# Designing a minibinder for a DUF6968 family protein

A methionine on a strand marks this site on the target, a DUF6968 family protein from Xanthomonadaceae. Aspartates lie near it, and alongside runs a helix that mixes lysines with hydrophobic side chains. Every structure and outcome here comes from a model's prediction, and none from an experiment.

Target sequence: MNENQEHVLKRTLKAGSTIVIVTINKPSEDGGDFRCQYTIDDGESRRVSYAMGMDSVQAMQLAMKKIGVDLISLGKKIGNPINWLEDDSEGSGF

Starting binder, 64 residues: MKSEIEKEVEEILEKYKDYEGLAARLKYLREILANLKKGDKAAERNAKLIIADIKEKLEEEEKQ

Here is the predicted structure of the unmutated complex.
């Protein structure tokens, strides 16, 4: 068991009354590149995905952008946009 | 000299350029294409992932 597979970032979001939790793992080396895995959990389902980067910084930057894309789609599926703060026109921040 | 994945990315971007339901994914895919053109070797794996996501979304819409 790899004991370095813990998340390092977490954000709790809302889509209407639905709680959406995003976690991001520490980037790890994968085949000469870096892999940044993340999860998005809306209480009904859990999406696990990742982005690759040439270093850990790029991997995390691209993972956050990909999270933003996923959250737009999830908000449409739920029927409410996904927001970080209650009165926040900036959305999820991803 | 374009790779096979770079050609596929360009084809998807052109085919769906006006498709509202994919706009966010296409924006991300354009960034990945730019990285491919810069010689970013990790970008190929990213392209394959986002292309799979796009195909999955298209399949979901066909079921409705």
């Amino acid at each position: 068991m790899n004991e370095n597979q813990e998340h390092v970032l977490k954000r709790t979001l809302k889509a209407g009354s639905t709680i959406v939790i995003v976690t991001i793992n520490k980037p790890s080396e994968d085949g000469g590149d870096f892999r940044c895995q993340y999860t998005i959990d809306d209480g009904e389902s859990r999406r696990v995905s990742y982005a690759m980067g040439m270093d850990s910084v790029q991997a995390m930057q691209l993972a956050m952008k990909k999270i933003g894309v996923d959250l737009i789609s999830l908000g449409k599926k739920i029927g409410n946009p996904i927001n970080w703060l209650e009165d926040d026109s900036e959305g999820s921040g991803f | 000299m374009k790779s096979e994945i770079e050609k596929e990315v360009e084809e998807i971007l052109e085919k769906y350029k006006d498709y509202e339901g994919l706009a966010a994914r296409l924006k991300y895919l354009r960034e990945i294409l730019a990285n491919l053109k810069k010689g970013d070797k990790a970008a190929e794996r990213n392209a394959k992932l986002i292309i799979a996501d796009i195909k999955e979304k298209l399949e979901e819409e066909e079921k409705q």

The binder's second helix lies against target L62, K65, K66 and V69, while its third covers the methionine, M52, and neighbouring Y50. Replacements are always in the binder, and each trial starts from the baseline, the best design so far.

Trial 1. With E20->V and Y28->S, would you expect a stronger or weaker binder? Result: Far weaker, by prediction. Binder Y28, on the second helix, rests against target K65, K66 and V69, while binder E20 only grazes target K76. The variant has no reliable placement, plausibly because serine cannot cover the surface that the ring does.

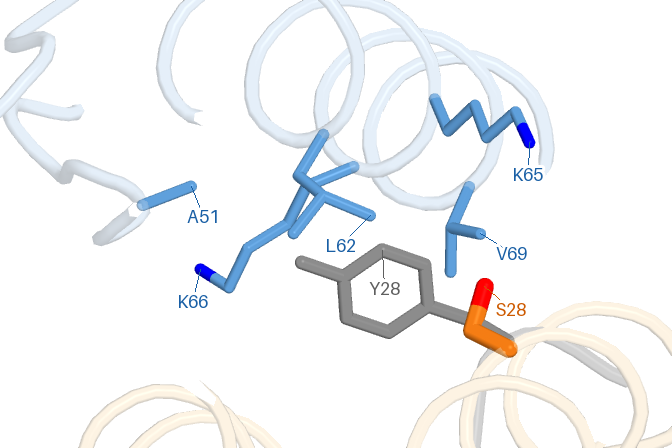
Y28->S overlaid on the baseline pose, with the old side chain gray, the new one orange, and target residues including K65, K66 and V69 blue. Each close-up shows one of several predicted models, with close polar atoms joined by dashes; the text goes by what most predictions agree on, which may be fewer bonds.

Trial 2. Does the variant with Y28->W and L49->A hold the target more tightly? Result: Seemingly not; its modelled grip loosens greatly. No dependable complex emerges. Tryptophan may be too bulky for tyrosine's place on the target helix, and alanine shortens the third-helix side chain that leans on target Y50. Either could be responsible.

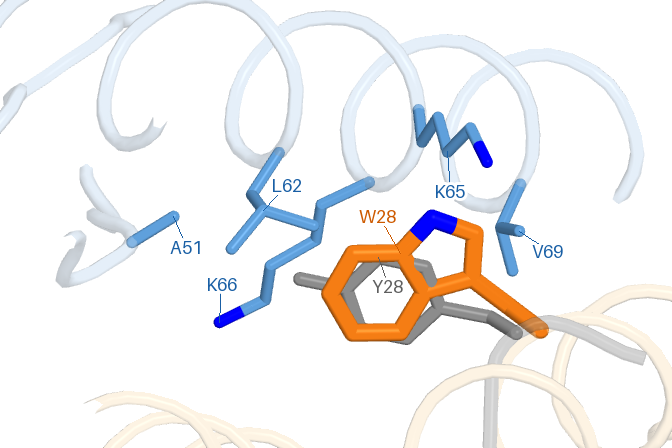
Y28->W beside target L62, K65, K66 and V69.

Trial 3. Do A24->G, Y28->D, R45->G and N46->D leave binding intact? Result: No, predicted binding is badly impaired. In the baseline, binder A24 and Y28 touch target V69, binder R45 pairs with target D30, and binder N46 hydrogen-bonds to the backbone of target M52. The variant cannot be placed with confidence, perhaps because both helices lose contacts and gain a destabilizing glycine.

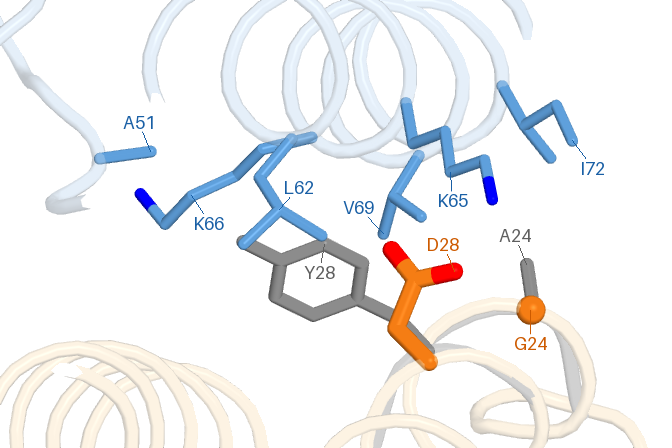
Y28->D and A24->G on the baseline pose, near target K65, K66, V69 and I72.

Trial 4. Does the variant with E20->D, N35->K, D40->A and A42->G bind less well than the baseline? Result: Yes, far less well in the model. Its position is unresolved. Alanine cannot make the side-chain hydrogen bond that binder loop residue D40 can offer target Q58, and glycine removes the methyl group nestled against target D33, M52 and G53. Binder E20 and N35 have only marginal contacts to lose.

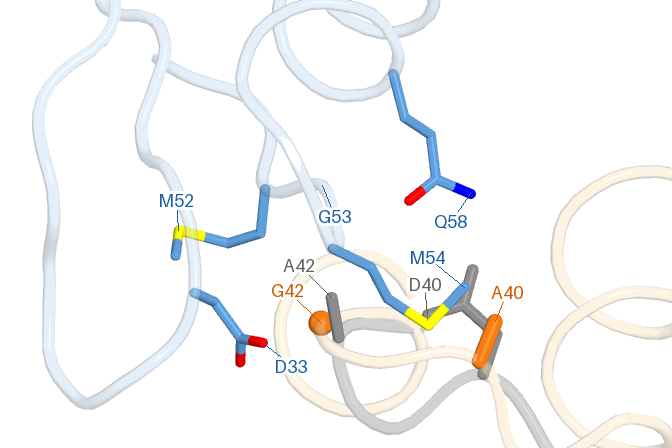
A42->G and D40->A on the baseline pose, near target D33, M52, M54 and Q58.

Trial 5. Do D40->N and L49->N reduce the binder's affinity? Result: No, they raise predicted affinity greatly. Binder L49 simply leans on target Y50; N49 keeps that contact and adds hydrogen bonds to target S49 and the Y50 backbone. Binder N40 stays against target M54 but loses the bond to Q58. An amide satisfying the strand's polar groups is the likelier source of the gain, though neither replacement is tested alone. Both enter the baseline.

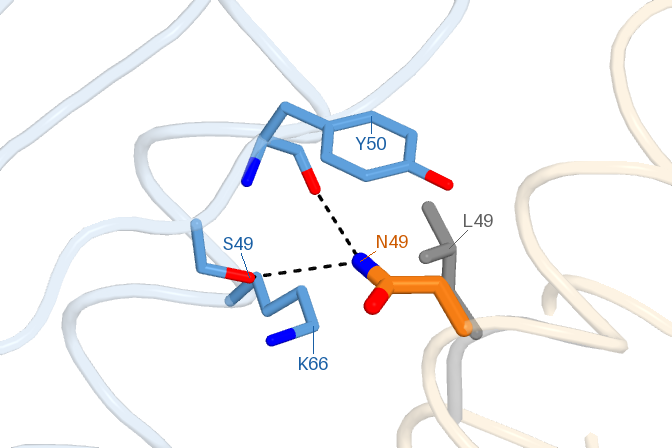
L49->N beside target S49, Y50 and K66.

Trial 6. With E20->L, E31->W, K41->Y and I50->T, would you call the binder stronger or weaker? Result: Much weaker, as computed. Binder E31, on the second helix, forms a salt bridge with target K65, which tryptophan cannot do. The other replaced residues only brush the target, although threonine might also unsettle the third helix. No trustworthy pose is available to distinguish these explanations.

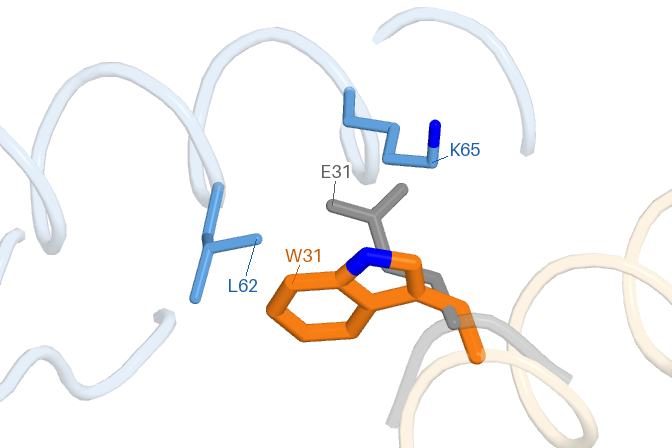
E31->W beside target L62 and K65.

Trial 7. Does the variant with A24->P, E31->D, I32->V and D53->S hold on more tightly? Result: Seemingly not; its predicted grip is far looser. It finds no convincing fit. Proline probably distorts the second helix where it meets target V69, and the side chains facing target K65 and L62 become shorter. Serine also cannot keep binder D53's salt bridges to target R47 and K66.

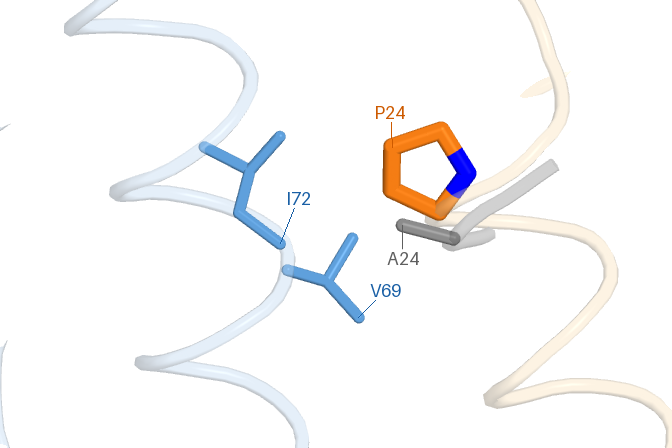
A24->P beside target V69 and I72.

Trial 8. Do Y28->A, E31->R, R45->M and D53->N leave binding intact? Result: No, they severely impair modelled binding. The variant's placement is uncertain, but the old contacts suggest why it suffers. The ring against the target helix disappears, a positive charge replaces the partner of target K65, and the partners of target D30, R47 and K66 become neutral.

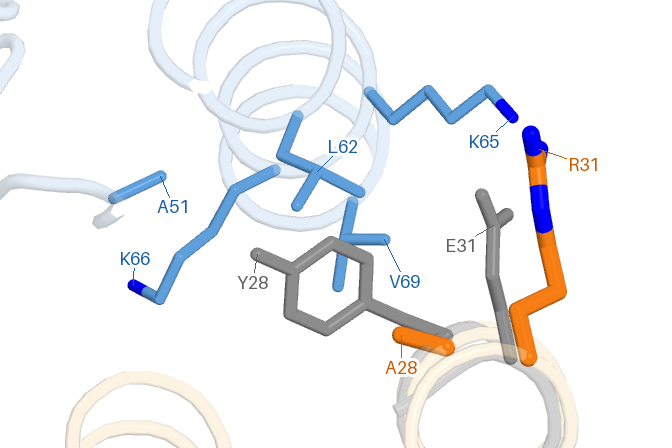
Y28->A and E31->R on the baseline pose, near target K65, K66 and V69.

Trial 9. Does the variant with N46->W and N49->M bind less well than the baseline? Result: Yes, it is predicted to bind much less well. Both binder asparagines hydrogen-bond to the target strand's backbone, at M52 and Y50 respectively. Larger, mostly nonpolar side chains are probably poor substitutes for these amides, and no clear binding arrangement appears.

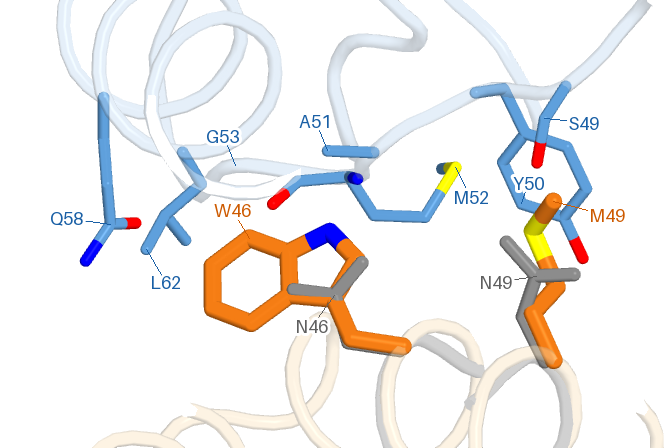
N49->M and N46->W on the baseline pose, near target S49, Y50 and M52.

Trial 10. Do K2->I, Y28->L, N49->V and D53->S reduce affinity? Result: Yes, computed affinity falls sharply. Binder K2 has no lasting contact with the target. The other replacements remove the aromatic ring, the amide bonded to target S49 and Y50, and the charge paired with target R47 and K66. Together these losses may explain why the variant has no settled position.

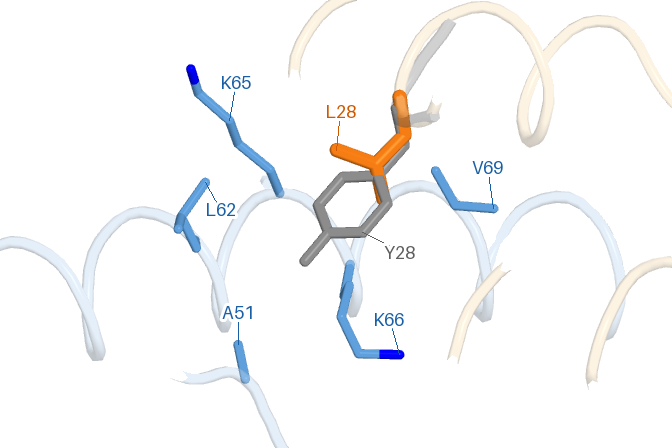
Y28->L beside target L62, K65, K66 and V69.

Trial 11. Would N46->I and N49->S make a stronger or weaker binder? Result: Far weaker, the model predicts. It offers no reliable complex. Isoleucine has no polar side-chain group for the backbone of target M52. Serine can form hydrogen bonds, but may be too short to reach target S49 and Y50 as asparagine does.

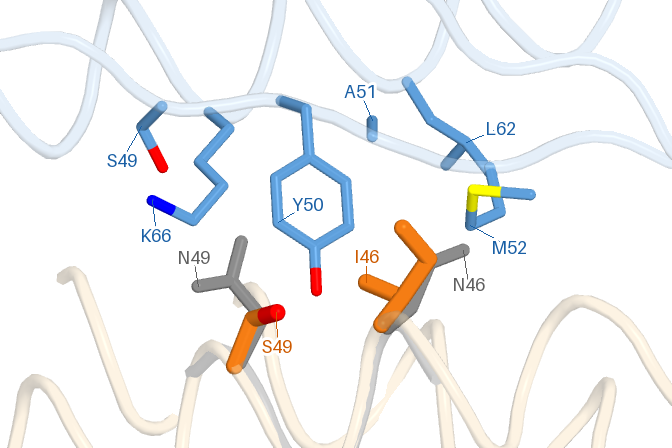
N46->I and N49->S on the baseline pose, near target S49, Y50 and M52.

Trial 12. Does the variant with E4->P, R25->K, Y28->F and K37->R hold on more tightly? Result: Seemingly yes; its predicted grip tightens. Binder K25 touches target V69 and hydrogen-bonds to S73, as arginine does. Binder F28 still covers target K65, K66 and V69, though it no longer presses on L62, so the tyrosine hydroxyl appears dispensable. Binder positions 4 and 37 make no steady contact before or after. The contacts do not explain the gain, and all four replacements join the baseline.

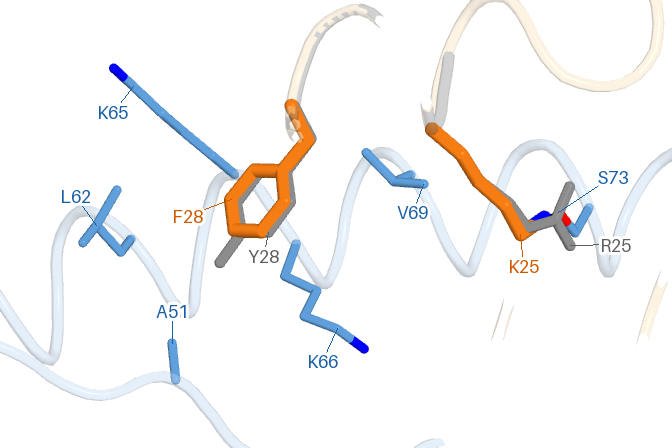
Y28->F and R25->K beside target K65, K66, V69 and S73.

Trial 13. Do E20->D, E31->Y, N35->H and N49->D leave binding intact? Result: No, expected binding suffers greatly. Binder Y31 touches target L62 and gives up the salt bridge to K65. Binder D49 trades its strand hydrogen bonds for a salt bridge to target K66, while binder D53 loses its own bridge to that lysine, suggesting competition. Binder R45 also loses its bond to the backbone of target D30. Binder positions 20 and 35 remain peripheral.

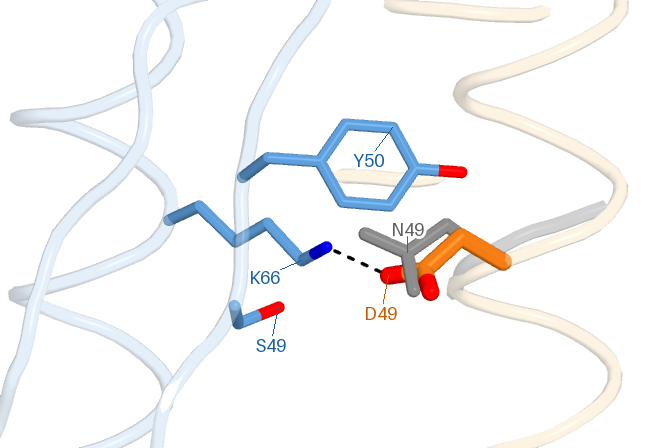
N49->D beside target S49, Y50 and K66.

Trial 14. Does the variant with F28->V, A42->V, R45->V and N49->A bind less well than the baseline? Result: Yes, far less well by prediction. No credible pose is found. Valine may crowd the spot where binder A42 meets target D33, M52 and G53. The other replacements remove the ring, the charge facing target D30 and an amide bonded to the strand.

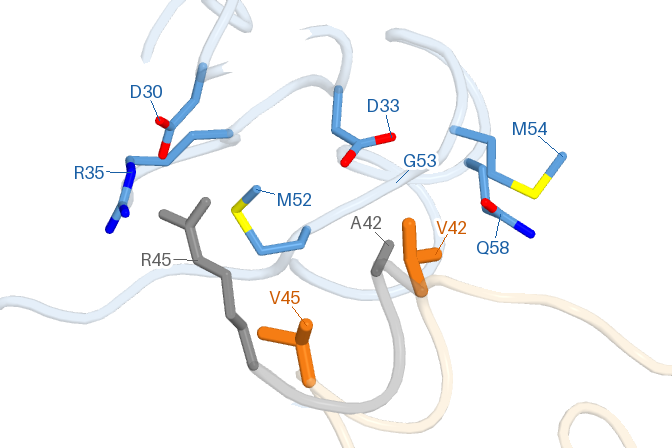
A42->V and R45->V beside target D30, D33, M52 and G53.

Trial 15. Do I32->L, N35->H, N40->I and A42->K reduce affinity? Result: Yes, modelled affinity drops steeply. Binder I32 and N35 only skim the target, while binder N40 rests on target M54. Lysine might seem a partner for target D33, but it may not fit the space that alanine occupies. With the variant's placement in doubt, this remains an inference.

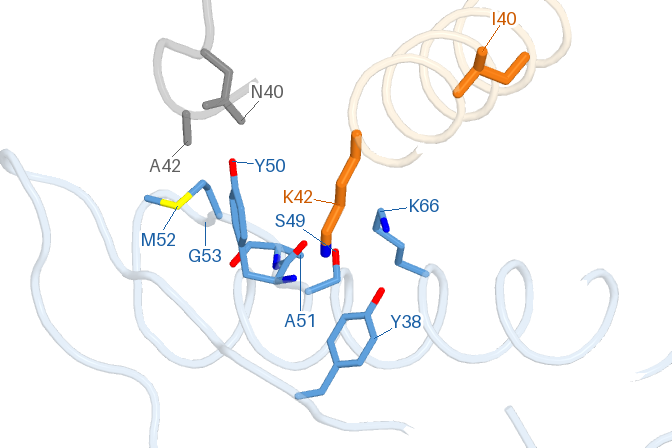
A42->K and N40->I on the baseline pose, with target Y50, M52 and G53.

Trial 16. With F28->L and N49->L, would you expect a stronger or weaker binder? Result: Much weaker, as modelled. Binder L28 touches the same target residues as the ring. Binder L49 lies against target Y50 and K66 but makes no hydrogen bonds to the strand. Elsewhere, binder I50 gains contact with target K66, and binder R45 loses its bond to the backbone of target D30. Extra hydrophobic contact apparently cannot make up for the lost hydrogen bonds, the lost ring, or both.

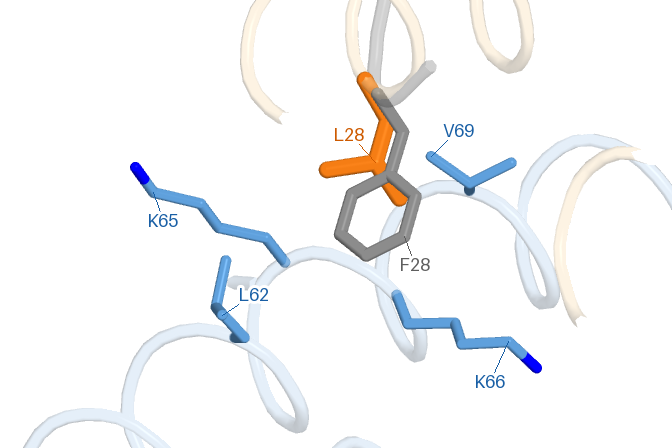
F28->L beside target L62, K65, K66 and V69.

Trial 17. Does the variant with Y19->N and K41->R hold on more tightly? Result: Seemingly not; its predicted grip stays similar. Binder loop position 19 makes no steady contact either way. Binder K41 only grazes target D33, whereas R41 forms a salt bridge with it and hydrogen-bonds to the backbone of target G32. Meanwhile binder N49 loses its bond to target S49, possibly offsetting the gain. Neither replacement is kept.

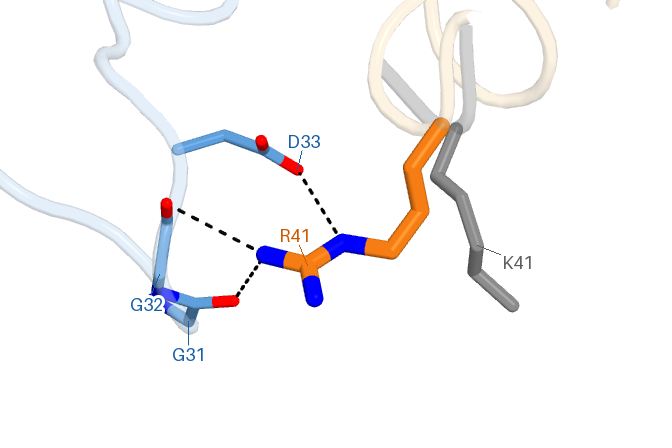
K41->R beside target G31, G32 and D33.

Trial 18. Do E20->R, R45->K, N49->A and I50->F leave binding intact? Result: No, computed binding is heavily impaired. Binder K45 stays on target M52 but pairs with D33 instead of D30, and binder A49 scarcely reaches target Y50, leaving the strand hydrogen bonds unmade. Binder R20 has no stable contact, and binder A24 lifts off target V69. New contacts from binder F50 to target K66 and binder N40 to target Q58 evidently do not compensate.

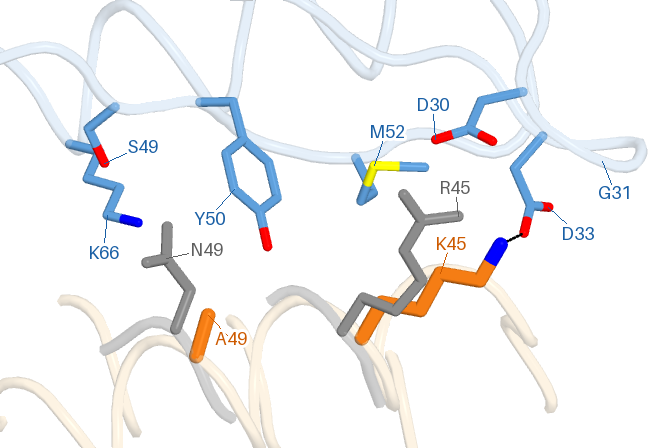
R45->K and N49->A beside target D30, D33, S49, Y50 and M52.

Trial 19. Does the variant with F28->W, I32->V, R45->Y and N46->E bind less well than the baseline? Result: Yes, it is expected to bind far less well. Its bound position is unclear. Tyrosine lacks the charge that pairs with target D30, and glutamate, longer and unable to donate a hydrogen bond, may not suit the backbone of target M52. Tryptophan may again crowd the target helix, while binder I32 has little contact to lose.

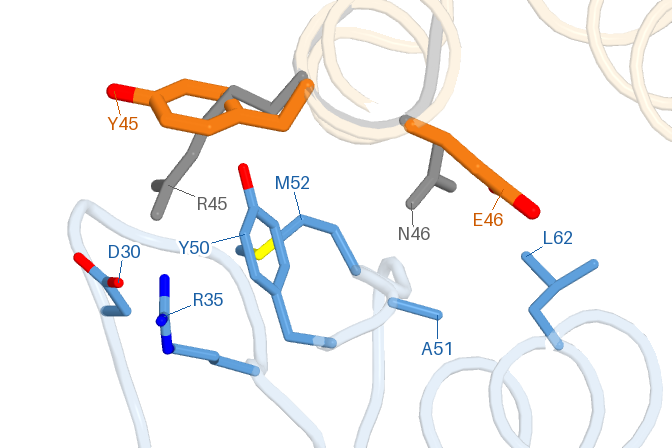
R45->Y and N46->E beside target D30, R35, Y50 and M52.

The best design is the baseline from trial 12, carrying E4->P, R25->K, Y28->F, K37->R, D40->N and L49->N. It is predicted to bind far better than the starting design, and its interface is modelled with confidence.

Final sequence: MKSPIEKEVEEILEKYKDYEGLAAKLKFLREILANLRKGNKAAERNAKNIIADIKEKLEEEEKQ

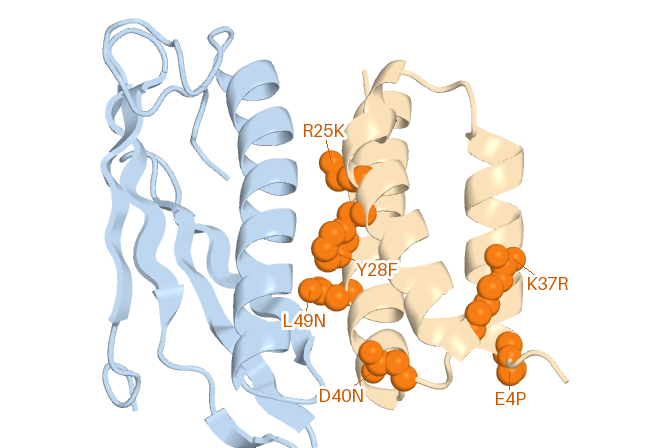
The whole final complex, with the target pale blue, the binder pale orange and side chains that differ from the start as orange spheres.

What does this target want from a binder? Every trial combines replacements, so preferences at single positions are inferred. Along the target strand, the predictions favor asparagines at binder positions 46 and 49, bonded to the backbone of target M52 and Y50. Nearby they favor a small alanine at binder position 42, an arginine at 45 that spans target M52 and D30, and a compact polar residue at binder position 40 against target M54.

Along the target helix, they favor phenylalanine or tyrosine at binder position 28, lying across target K65, K66 and V69. Binder A24 and a lysine or arginine at 25 complete the contact with target V69 and S73. Acidic side chains meet the positive charges, binder E31 pairing with target K65 and binder D53 with target R47 and K66.

The predictions disfavor designs that replace either strand-binding asparagine, put tryptophan or a nonaromatic residue at binder position 28, change the size of the alanines at 24 and 42, or remove the charge pairs. Additional contacts bring no predicted gain in the variants that also give up hydrogen bonds to the strand.